Mutating a minibinder against a bacterial FAS1 domain-containing protein

The target was a bacterial FAS1 domain-containing protein.

Target sequence: MSCLASTSAFAGSPPMPTKDIVDTAVSAGSFKTLTTALTAAGLVDTLKGEGPFTVFAPTDEAFAKLPAGTVESLLMPANKQKLTSILTYHVVAGDVKAADVVKLSSAKTLNGQSVKIKAKGSKVMINGATVVTADIATTNGTIHVIDTVLMPK

Starting binder sequence: ESEEEIAREMEREFRRKFREMGKEGEDKLYMDFFAFLRRKGIESPAARADFYERFRELMKELQ

Structure prediction before any mutation:
């Protein structure tokens, strides 16, 4: 077979991922704010690295829940360190699948601070954020989509 | 007003502002850029990301 399926090459979670974390987020189309922020913080090359990484990726809708002007403020050069701190709070070293996440009560992020993990039934919460899509595979890690931006202390 | 026309207007406005403010005015240039997006009604995350990347490229060119 010269191709897997014409309409689902990337949407159908192919058996082997072909894109890293960053390219996967870009191609999904729901992470424009996240990918813009990663670029502004200078983290794109880090997340294209060897990994493995696990990323809790907030959607554009998740960012829209922040107070008006918050994202704009974080994108200013003067706030680059704060933006980096927030973004690295969404990244865990290693390849942590949903099955492993539910066994944890916390995970240490690249920020150095930990997130709290709560699993109840089929629902997984990271701090106050709900994982809405889990186990998106990439060449260098895993993406878990969340509905709320994680804010470090 | 087309996206291309807005992009050309952005480039003209921010080339002028950079000449006036220089690198030391970079935070103000970013503030003015986000105000520009609001004035032009650029609200969707996709459109804002596209204009933001164009703006960053322009700032790199001017340095």
């Amino acid at each position: 077979m010269s191709c897997l399926a014409s309409t689902s090459a990337f949407a159908g979670s192919p058996p082997m991922p072909t894109k890293d974390i960053v390219d996967t987020a870009v191609s999904a189309g729901s992470f424009k704010t996240l990918t813009t922020a990663l670029t502004a913080a200078g983290l794109v090359d880090t997340l294209k690295g060897e990994g493995p990484f696990t990323v809790f990726a907030p959607t554009d809708e998740a960012f829209a829940k922040l107070p008006a002007g918050t994202v704009e403020s974080l994108l200013m050069p003067a706030n680059k360190q704060k933006l980096t701190s927030i973004l690295t709070y969404h990244v865990v070293a290693g390849d942590v699948k949903a099955a492993d996440v539910v066994k944890l009560s916390s995970a240490k992020t690249l920020n150095g601070q930990s997130v709290k993990i709560k699993a109840k039934g089929s629902k997984v919460m990271i701090n106050g954020a709900t994982v809405v899509t889990a186990d998106i595979a990439t060449t260098n890690g895993t993406i878990h989509v969340i509905d709320t931006v994680l804010m470090p202390k | 007003e087309s996206e291309e026309e807005i992009a050309r207007e952005m480039e003209r406005e921010f080339r002028r502002k950079f000449r006036e403010m220089g690198k030391e005015g970079e935070d103000k240039l970013y503030m003015d850029f986000f105000a520009f997006l609001r004035r032009k009604g650029i609200e969707s995350p996709a459109a804002r990301a596209d204009f933001y990347e164009r703006f960053r490229e322009l700032m790199k060119e001017l340095q």

All structures and outcomes described here were predicted by a model, and none was measured in an experiment.

Trial 1 made E24K, D27Y and P45M in the starting binder, the first template, and was predicted to be strongly deleterious. D27, on helix 2, had rested against target M76 and hydrogen-bonded to the backbone of target A78. P45, on helix 3, had touched target D60, while loop residue E24 had no steady partner. The variant could not be placed reliably, leaving its contacts unknown.

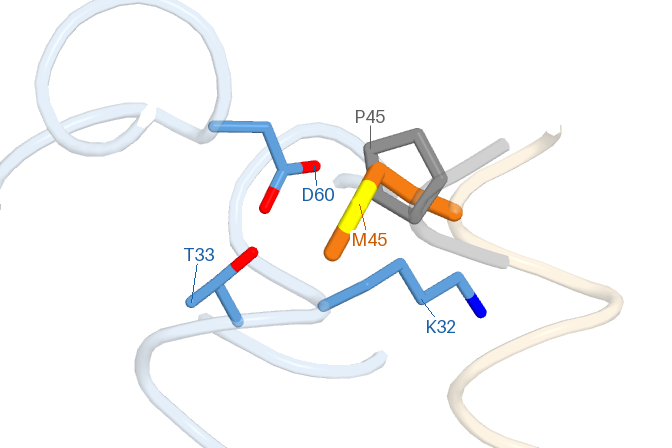
P45M overlaid on the template's pose near target K32, T33 and D60, with the old side chain gray, the new one orange and target residues blue. Dashes in these pictures mark polar contacts in a single prediction; some don't hold up in repeat predictions, and the text doesn't count them.

Trial 2 combined Y30L, A49Q and Y52F, and predicted binding was much weaker. Y30 had covered target M76 and P77, while Y52 had lain against target T36, A40 and L75 and hydrogen-bonded to the L75 backbone. The mutations removed a ring and a hydroxyl and enlarged a small residue, but no dependable pose emerged to show which mattered.

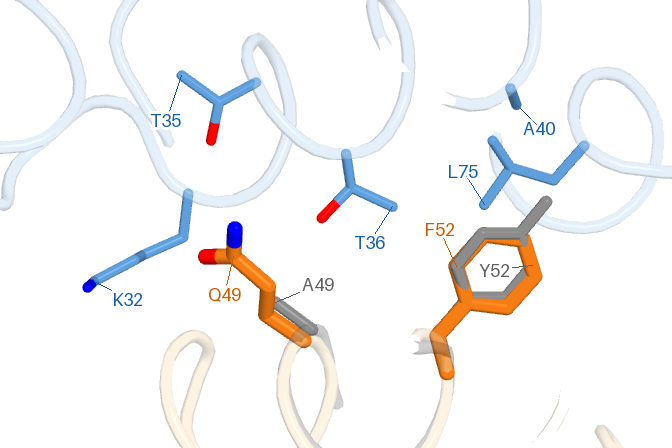
Y52F and A49Q overlaid on the template's pose near target K32, T35, T36, A40 and L75.

Trial 3, with E26S and A49Q, was far inferior by the score. E26 had leaned on target P77, and A49 had only grazed target K32 and T36. Serine may have been too short to reach the proline, or glutamine awkward in alanine's space, though the variant's placement was too uncertain to tell.

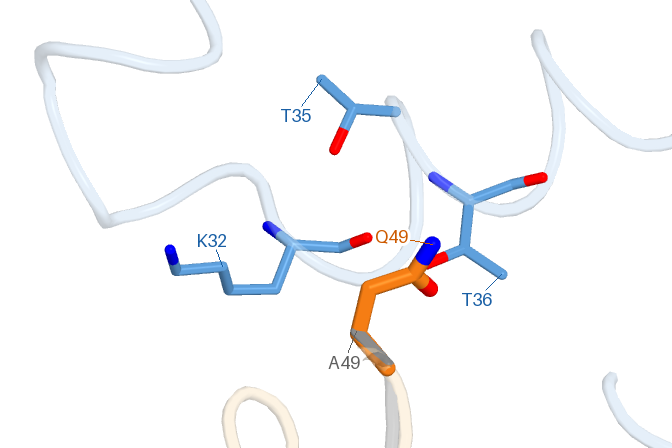
A49Q overlaid on the template's pose near target K32, T35 and T36.

Trial 4 introduced P45N, A46D and E53N, a set predicted to be very harmful. P45 had met target D60 and A46 target K32, whereas E53 had no lasting contact. Polar replacements for two nonpolar residues, including an acid near target D60, may have suited this patch poorly. The model found no convincing arrangement.

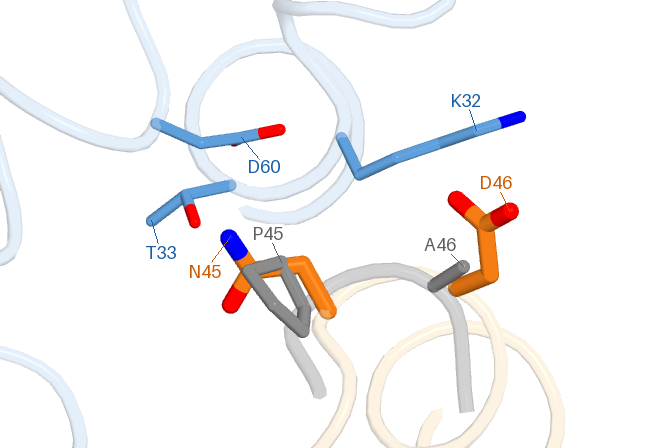
P45N and A46D with target K32, T33 and D60.

In trial 5, E26L, A46F and E53Y made predicted binding much weaker. Hydrophobic side chains replaced the glutamate on target P77 and the alanine on target K32. A phenyl ring may have crowded the space a methyl group had filled, but without a reliable complex this remained a guess.

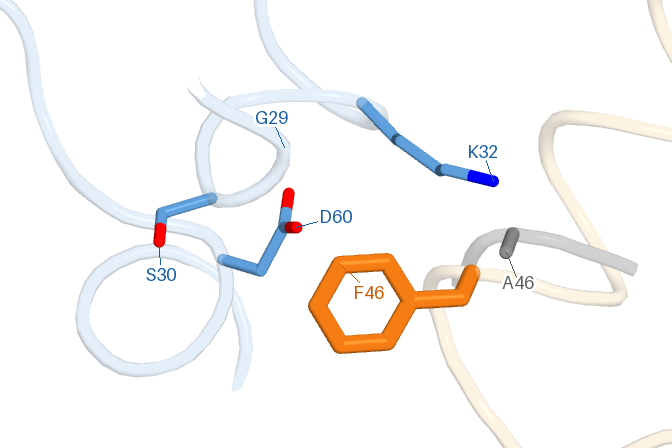
A46F with target G29, S30, K32 and D60.

Trial 6 paired F34L with Y52A and was predicted to be strongly deleterious. F34 had pressed on target E72 and L75 from helix 2, and Y52 had reached the same leucine from helix 3. Removing both rings probably stripped away much of the buried surface, and the binder no longer had a well-defined position.

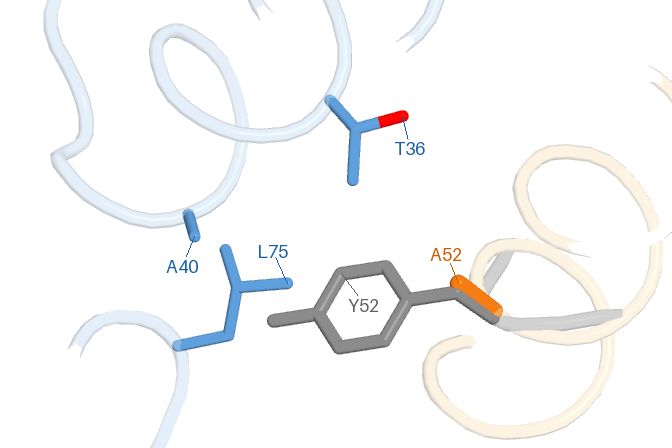
Y52A overlaid on the template's pose near target T36, A40 and L75.

Trial 7 made F34R, P45Y and R48L, and the result was far inferior by the score. Leucine could not keep the salt bridge from R48 to target E72, arginine put a charge where F34 had covered target L75, and tyrosine added bulk by target D60. Any of these might explain why no credible pose was found.

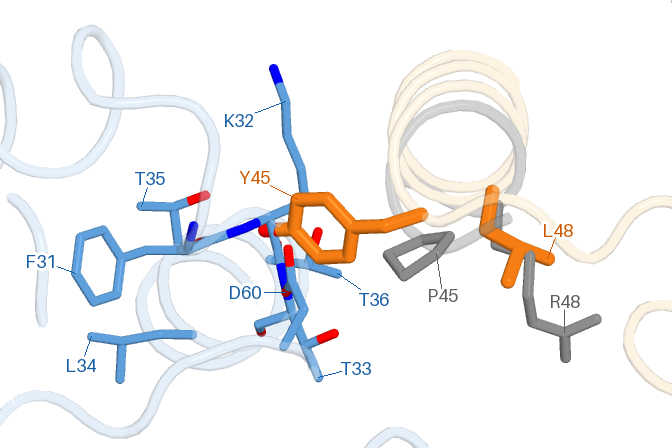
P45Y and R48L overlaid on the template's pose near target F31, K32, T33, L34, T35, T36 and D60.

Trial 8 paired D27E with P45M and was predicted to be beneficial, so it became the template. Where proline had touched only target D60, methionine also reached target F63, A64 and V71, a nonpolar patch suited to a long, flexible side chain. E27 stayed on target M76 but lacked the hydrogen bond to target A78. Elsewhere F34 gained target M76, A49 and D50 took over from A46 on target K32, and Y52 left target A40. P45M had also been in trial 1, which suggested that E24K or D27Y had caused the trouble there.

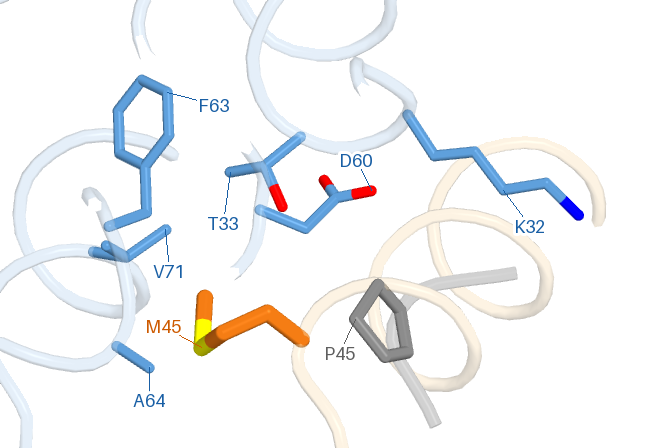
P45M with target K32, T33, D60, F63, A64 and V71.

Trial 9 applied Y30S, A46L and R48K to this template, and predicted binding was much weaker. Serine offered little to replace the ring on target M76 and P77. Leucine enlarged a residue that had just skimmed target K32, T33 and D60, while lysine preserved the charge facing target E72. The new contacts could not be established.

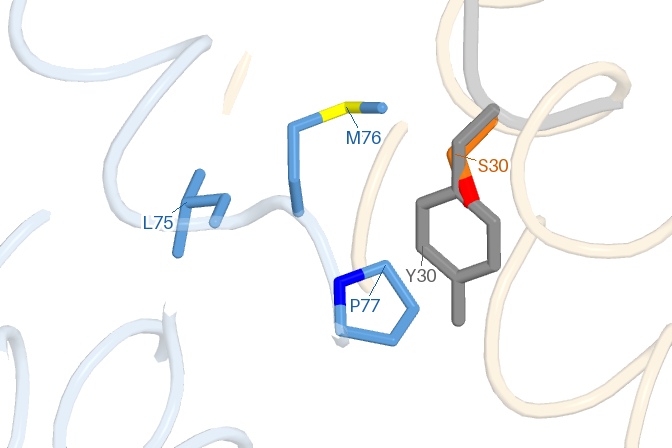
Y30S overlaid on the template's pose near target L75, M76 and P77.

Trial 10, with M45F and Y52F, was predicted to be very harmful. A rigid ring may have been unable to follow methionine toward target F63, A64 and V71, and F52 lacked the hydroxyl for bonding to the backbone of target L75. The pose was uncertain, and this trial alone could not separate the two effects.

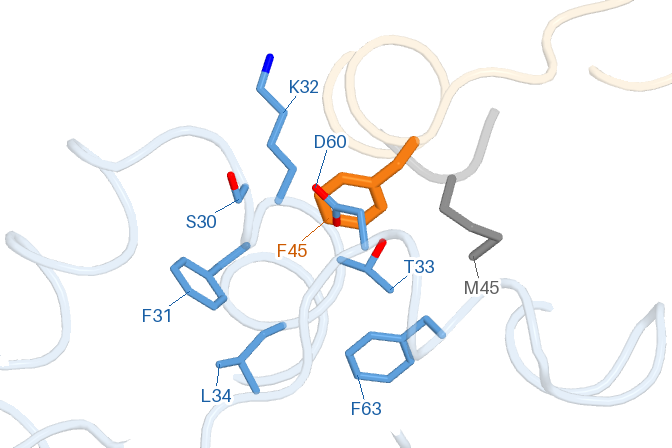
M45F overlaid on the template's pose near target S30, F31, K32, T33, L34, D60 and F63.

Trial 11 brought together E26M, Y30A and E53N and was far inferior by the score. E26 and Y30 had shared target P77, and in this template E53 had hydrogen-bonded to target T36. Losing the ring or shortening residue 53 could have loosened either helix, although no trustworthy structure confirmed it.

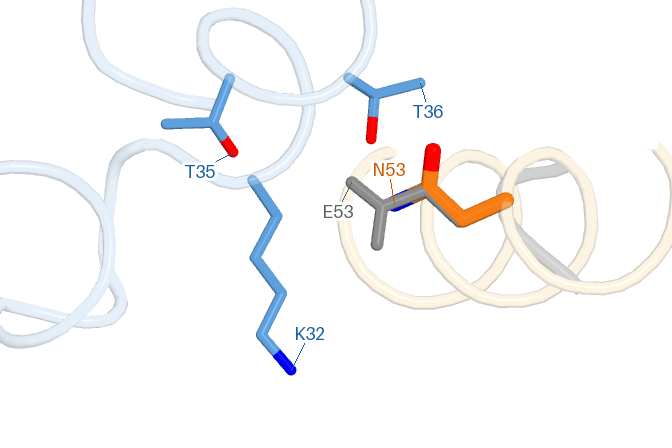
E53N overlaid on the template's pose near target K32, T35 and T36.

In trial 12, Y30W, A46L and D50E were predicted to be strongly deleterious. Y30 had sat on target M76 and P77, and D50 had formed a salt bridge with target K32. Aromatic character and charge were conserved, but all three side chains grew, so poor fit may explain why the model could not settle on a placement.

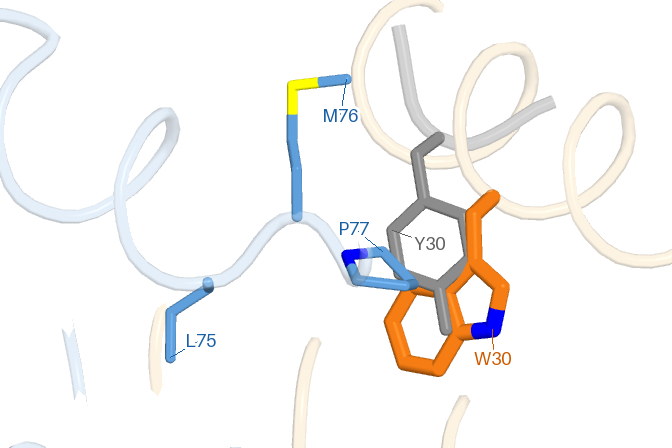
Y30W with target L75, M76 and P77.

Trial 13 made A46G, Y52F and R56Y, and predicted binding was stronger, so all three were carried forward. R56 had touched only target A40, whereas Y56 covered target T39 as well, both offering methyl groups to its ring. F52 kept target T36 and L75 without the backbone hydrogen bond. G46 made only glancing contact, and its small size may have let the A49 backbone form a new hydrogen bond to target T36. No single mutation could be credited, but the tolerance of Y52F pointed to M45F as the likelier problem in trial 10.

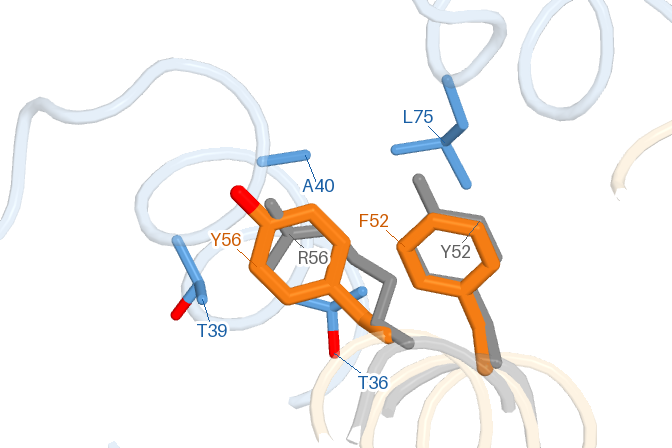
Y52F and R56Y with target T36, T39, A40 and L75.

Trial 14 combined M45L, F52L and E53A and was predicted to be very harmful. Branched leucine may have lacked methionine's reach toward target F63 and V71. The other mutations removed the ring on target T36 and L75 and the side-chain hydrogen bond to target T36. No reliable complex was obtained.

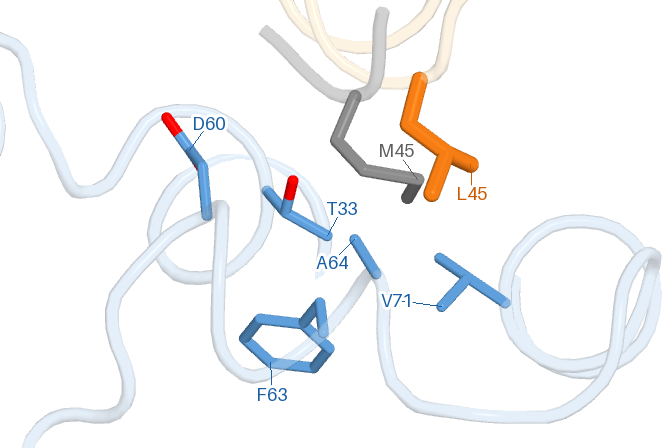
M45L with target T33, D60, F63, A64 and V71.

Trial 15 introduced E26F, F52W and E53Y and was far inferior by the score. F26 stayed on target P77. W52 kept target T36 but exchanged target L75 for T39 and A40, while Y53 lay against target T36 and T39 and hydrogen-bonded to both and to T35. Losing the leucine may have been costly, but the contacts did not clearly explain so large a drop.

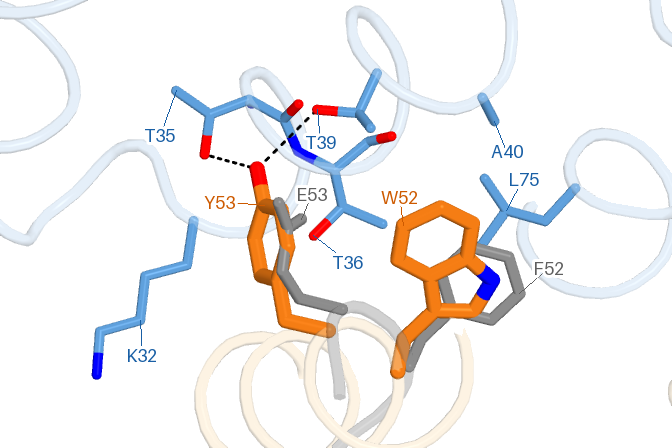
F52W and E53Y with target K32, T35, T36, T39, A40 and L75.

Trial 16 paired E27H with F52W, and predicted binding was much weaker. E27 had rested on target M76, and F52 on target T36 and L75. The variant's position was unresolved. A second setback with tryptophan suggested it was too large for position 52, though neither trial tested it alone.

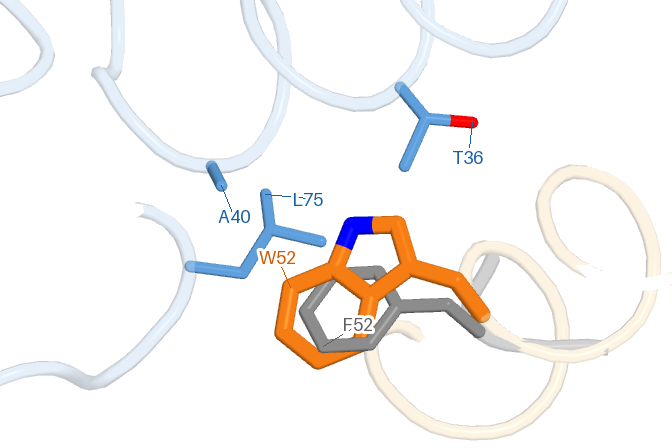
F52W overlaid on the template's pose near target T36, A40 and L75.

In trial 17, Y30F, R48V and F52V were predicted to be strongly deleterious. F30 retained a ring, but the short valines could neither form a salt bridge with target E72 nor readily span target T36 and L75. They seemed the likelier causes, though the model gave no firm pose to check.

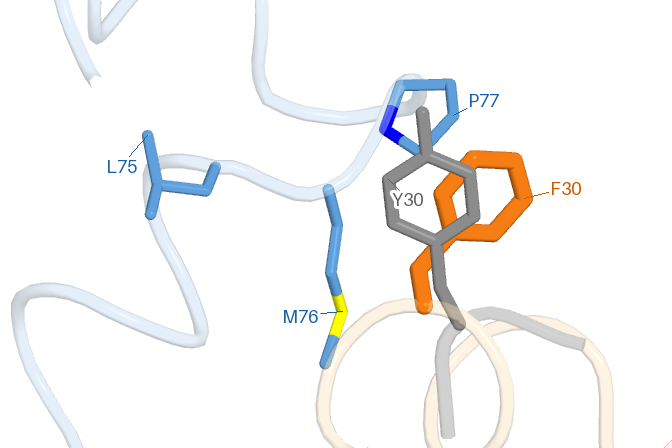
Y30F with target L75, M76 and P77.

Trial 18, with E3Y, F18Y and E53M, was predicted to be helpful and became the template. M53 traded glutamate's hydrogen bond to target T36 for packing against target T36 and T39, and the A49 backbone bond to that T36 also disappeared. Nonpolar contact with the threonines plausibly made up for both. Positions 3 and 18, on helix 1, had no steady target contact before or after, but could have acted through the binder's fold.

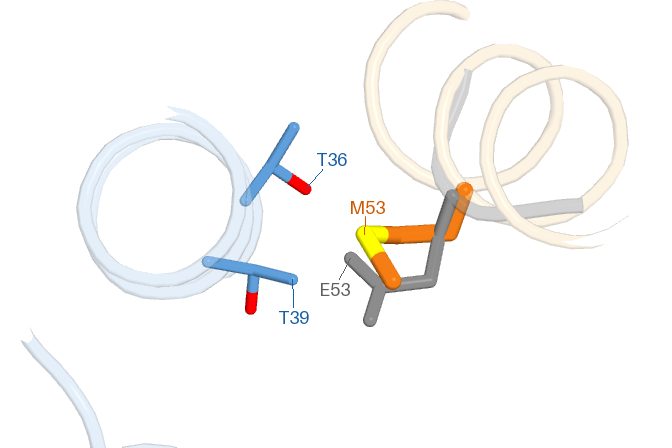
E53M with target T36 and T39.

Trial 19 made F34L, R48K and A49L and was far inferior by the score. L34 lost the ring's contacts with target E72, L75 and M76. K48 kept its salt bridge to target E72, but R38 lost its own. L49 spread from target K32 onto T33 and T36, while M45 lost target D60 and F63. New contacts from Y30 and F52 around target E72 and L75 apparently could not compensate.

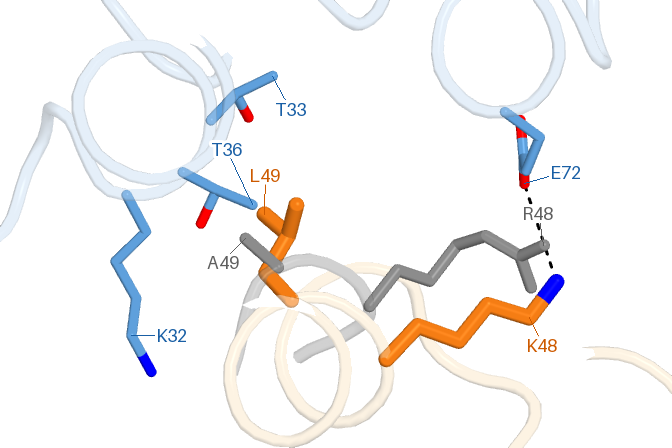
A49L and R48K with target K32, T33, T36 and E72.

The best design was that of trial 18, far superior to the start by the score and with a confidently predicted interface. It carried E3Y, F18Y, D27E, P45M, A46G, Y52F, E53M and R56Y.

Final binder sequence: ESYEEIAREMEREFRRKYREMGKEGEEKLYMDFFAFLRRKGIESMGARADFFMRFYELMKELQ

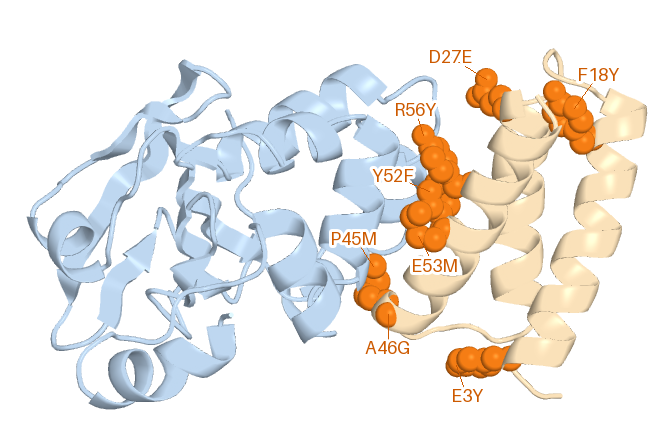
The whole final complex, with the target pale blue, the binder pale orange and side chains that differ from the start as orange spheres.

The predictions favored a largely nonpolar face on binder helices 2 and 3. On helix 2, this meant E26 against target P77, tyrosine at 30 over target M76 and P77, and phenylalanine at 34 over target E72, L75 and M76. On helix 3, it meant flexible methionine at 45 reaching target F63, A64 and V71, phenylalanine at 52 spanning target T36 and L75, and M53 and Y56 covering target T36, T39 and A40. Salt bridges completed the face, from R38 and R48 to target E72 and from D50 to target K32, with small residues at 46 and 49.

The predictions disfavored variants that enlarged binder positions 46 or 49, removed the rings at 30, 34 or 52, put tryptophan at 30 or 52, placed a ring or leucine where M45 sat, or dropped the positive charge at 48. Because mutations always came in groups, these were patterns across trials rather than isolated effects.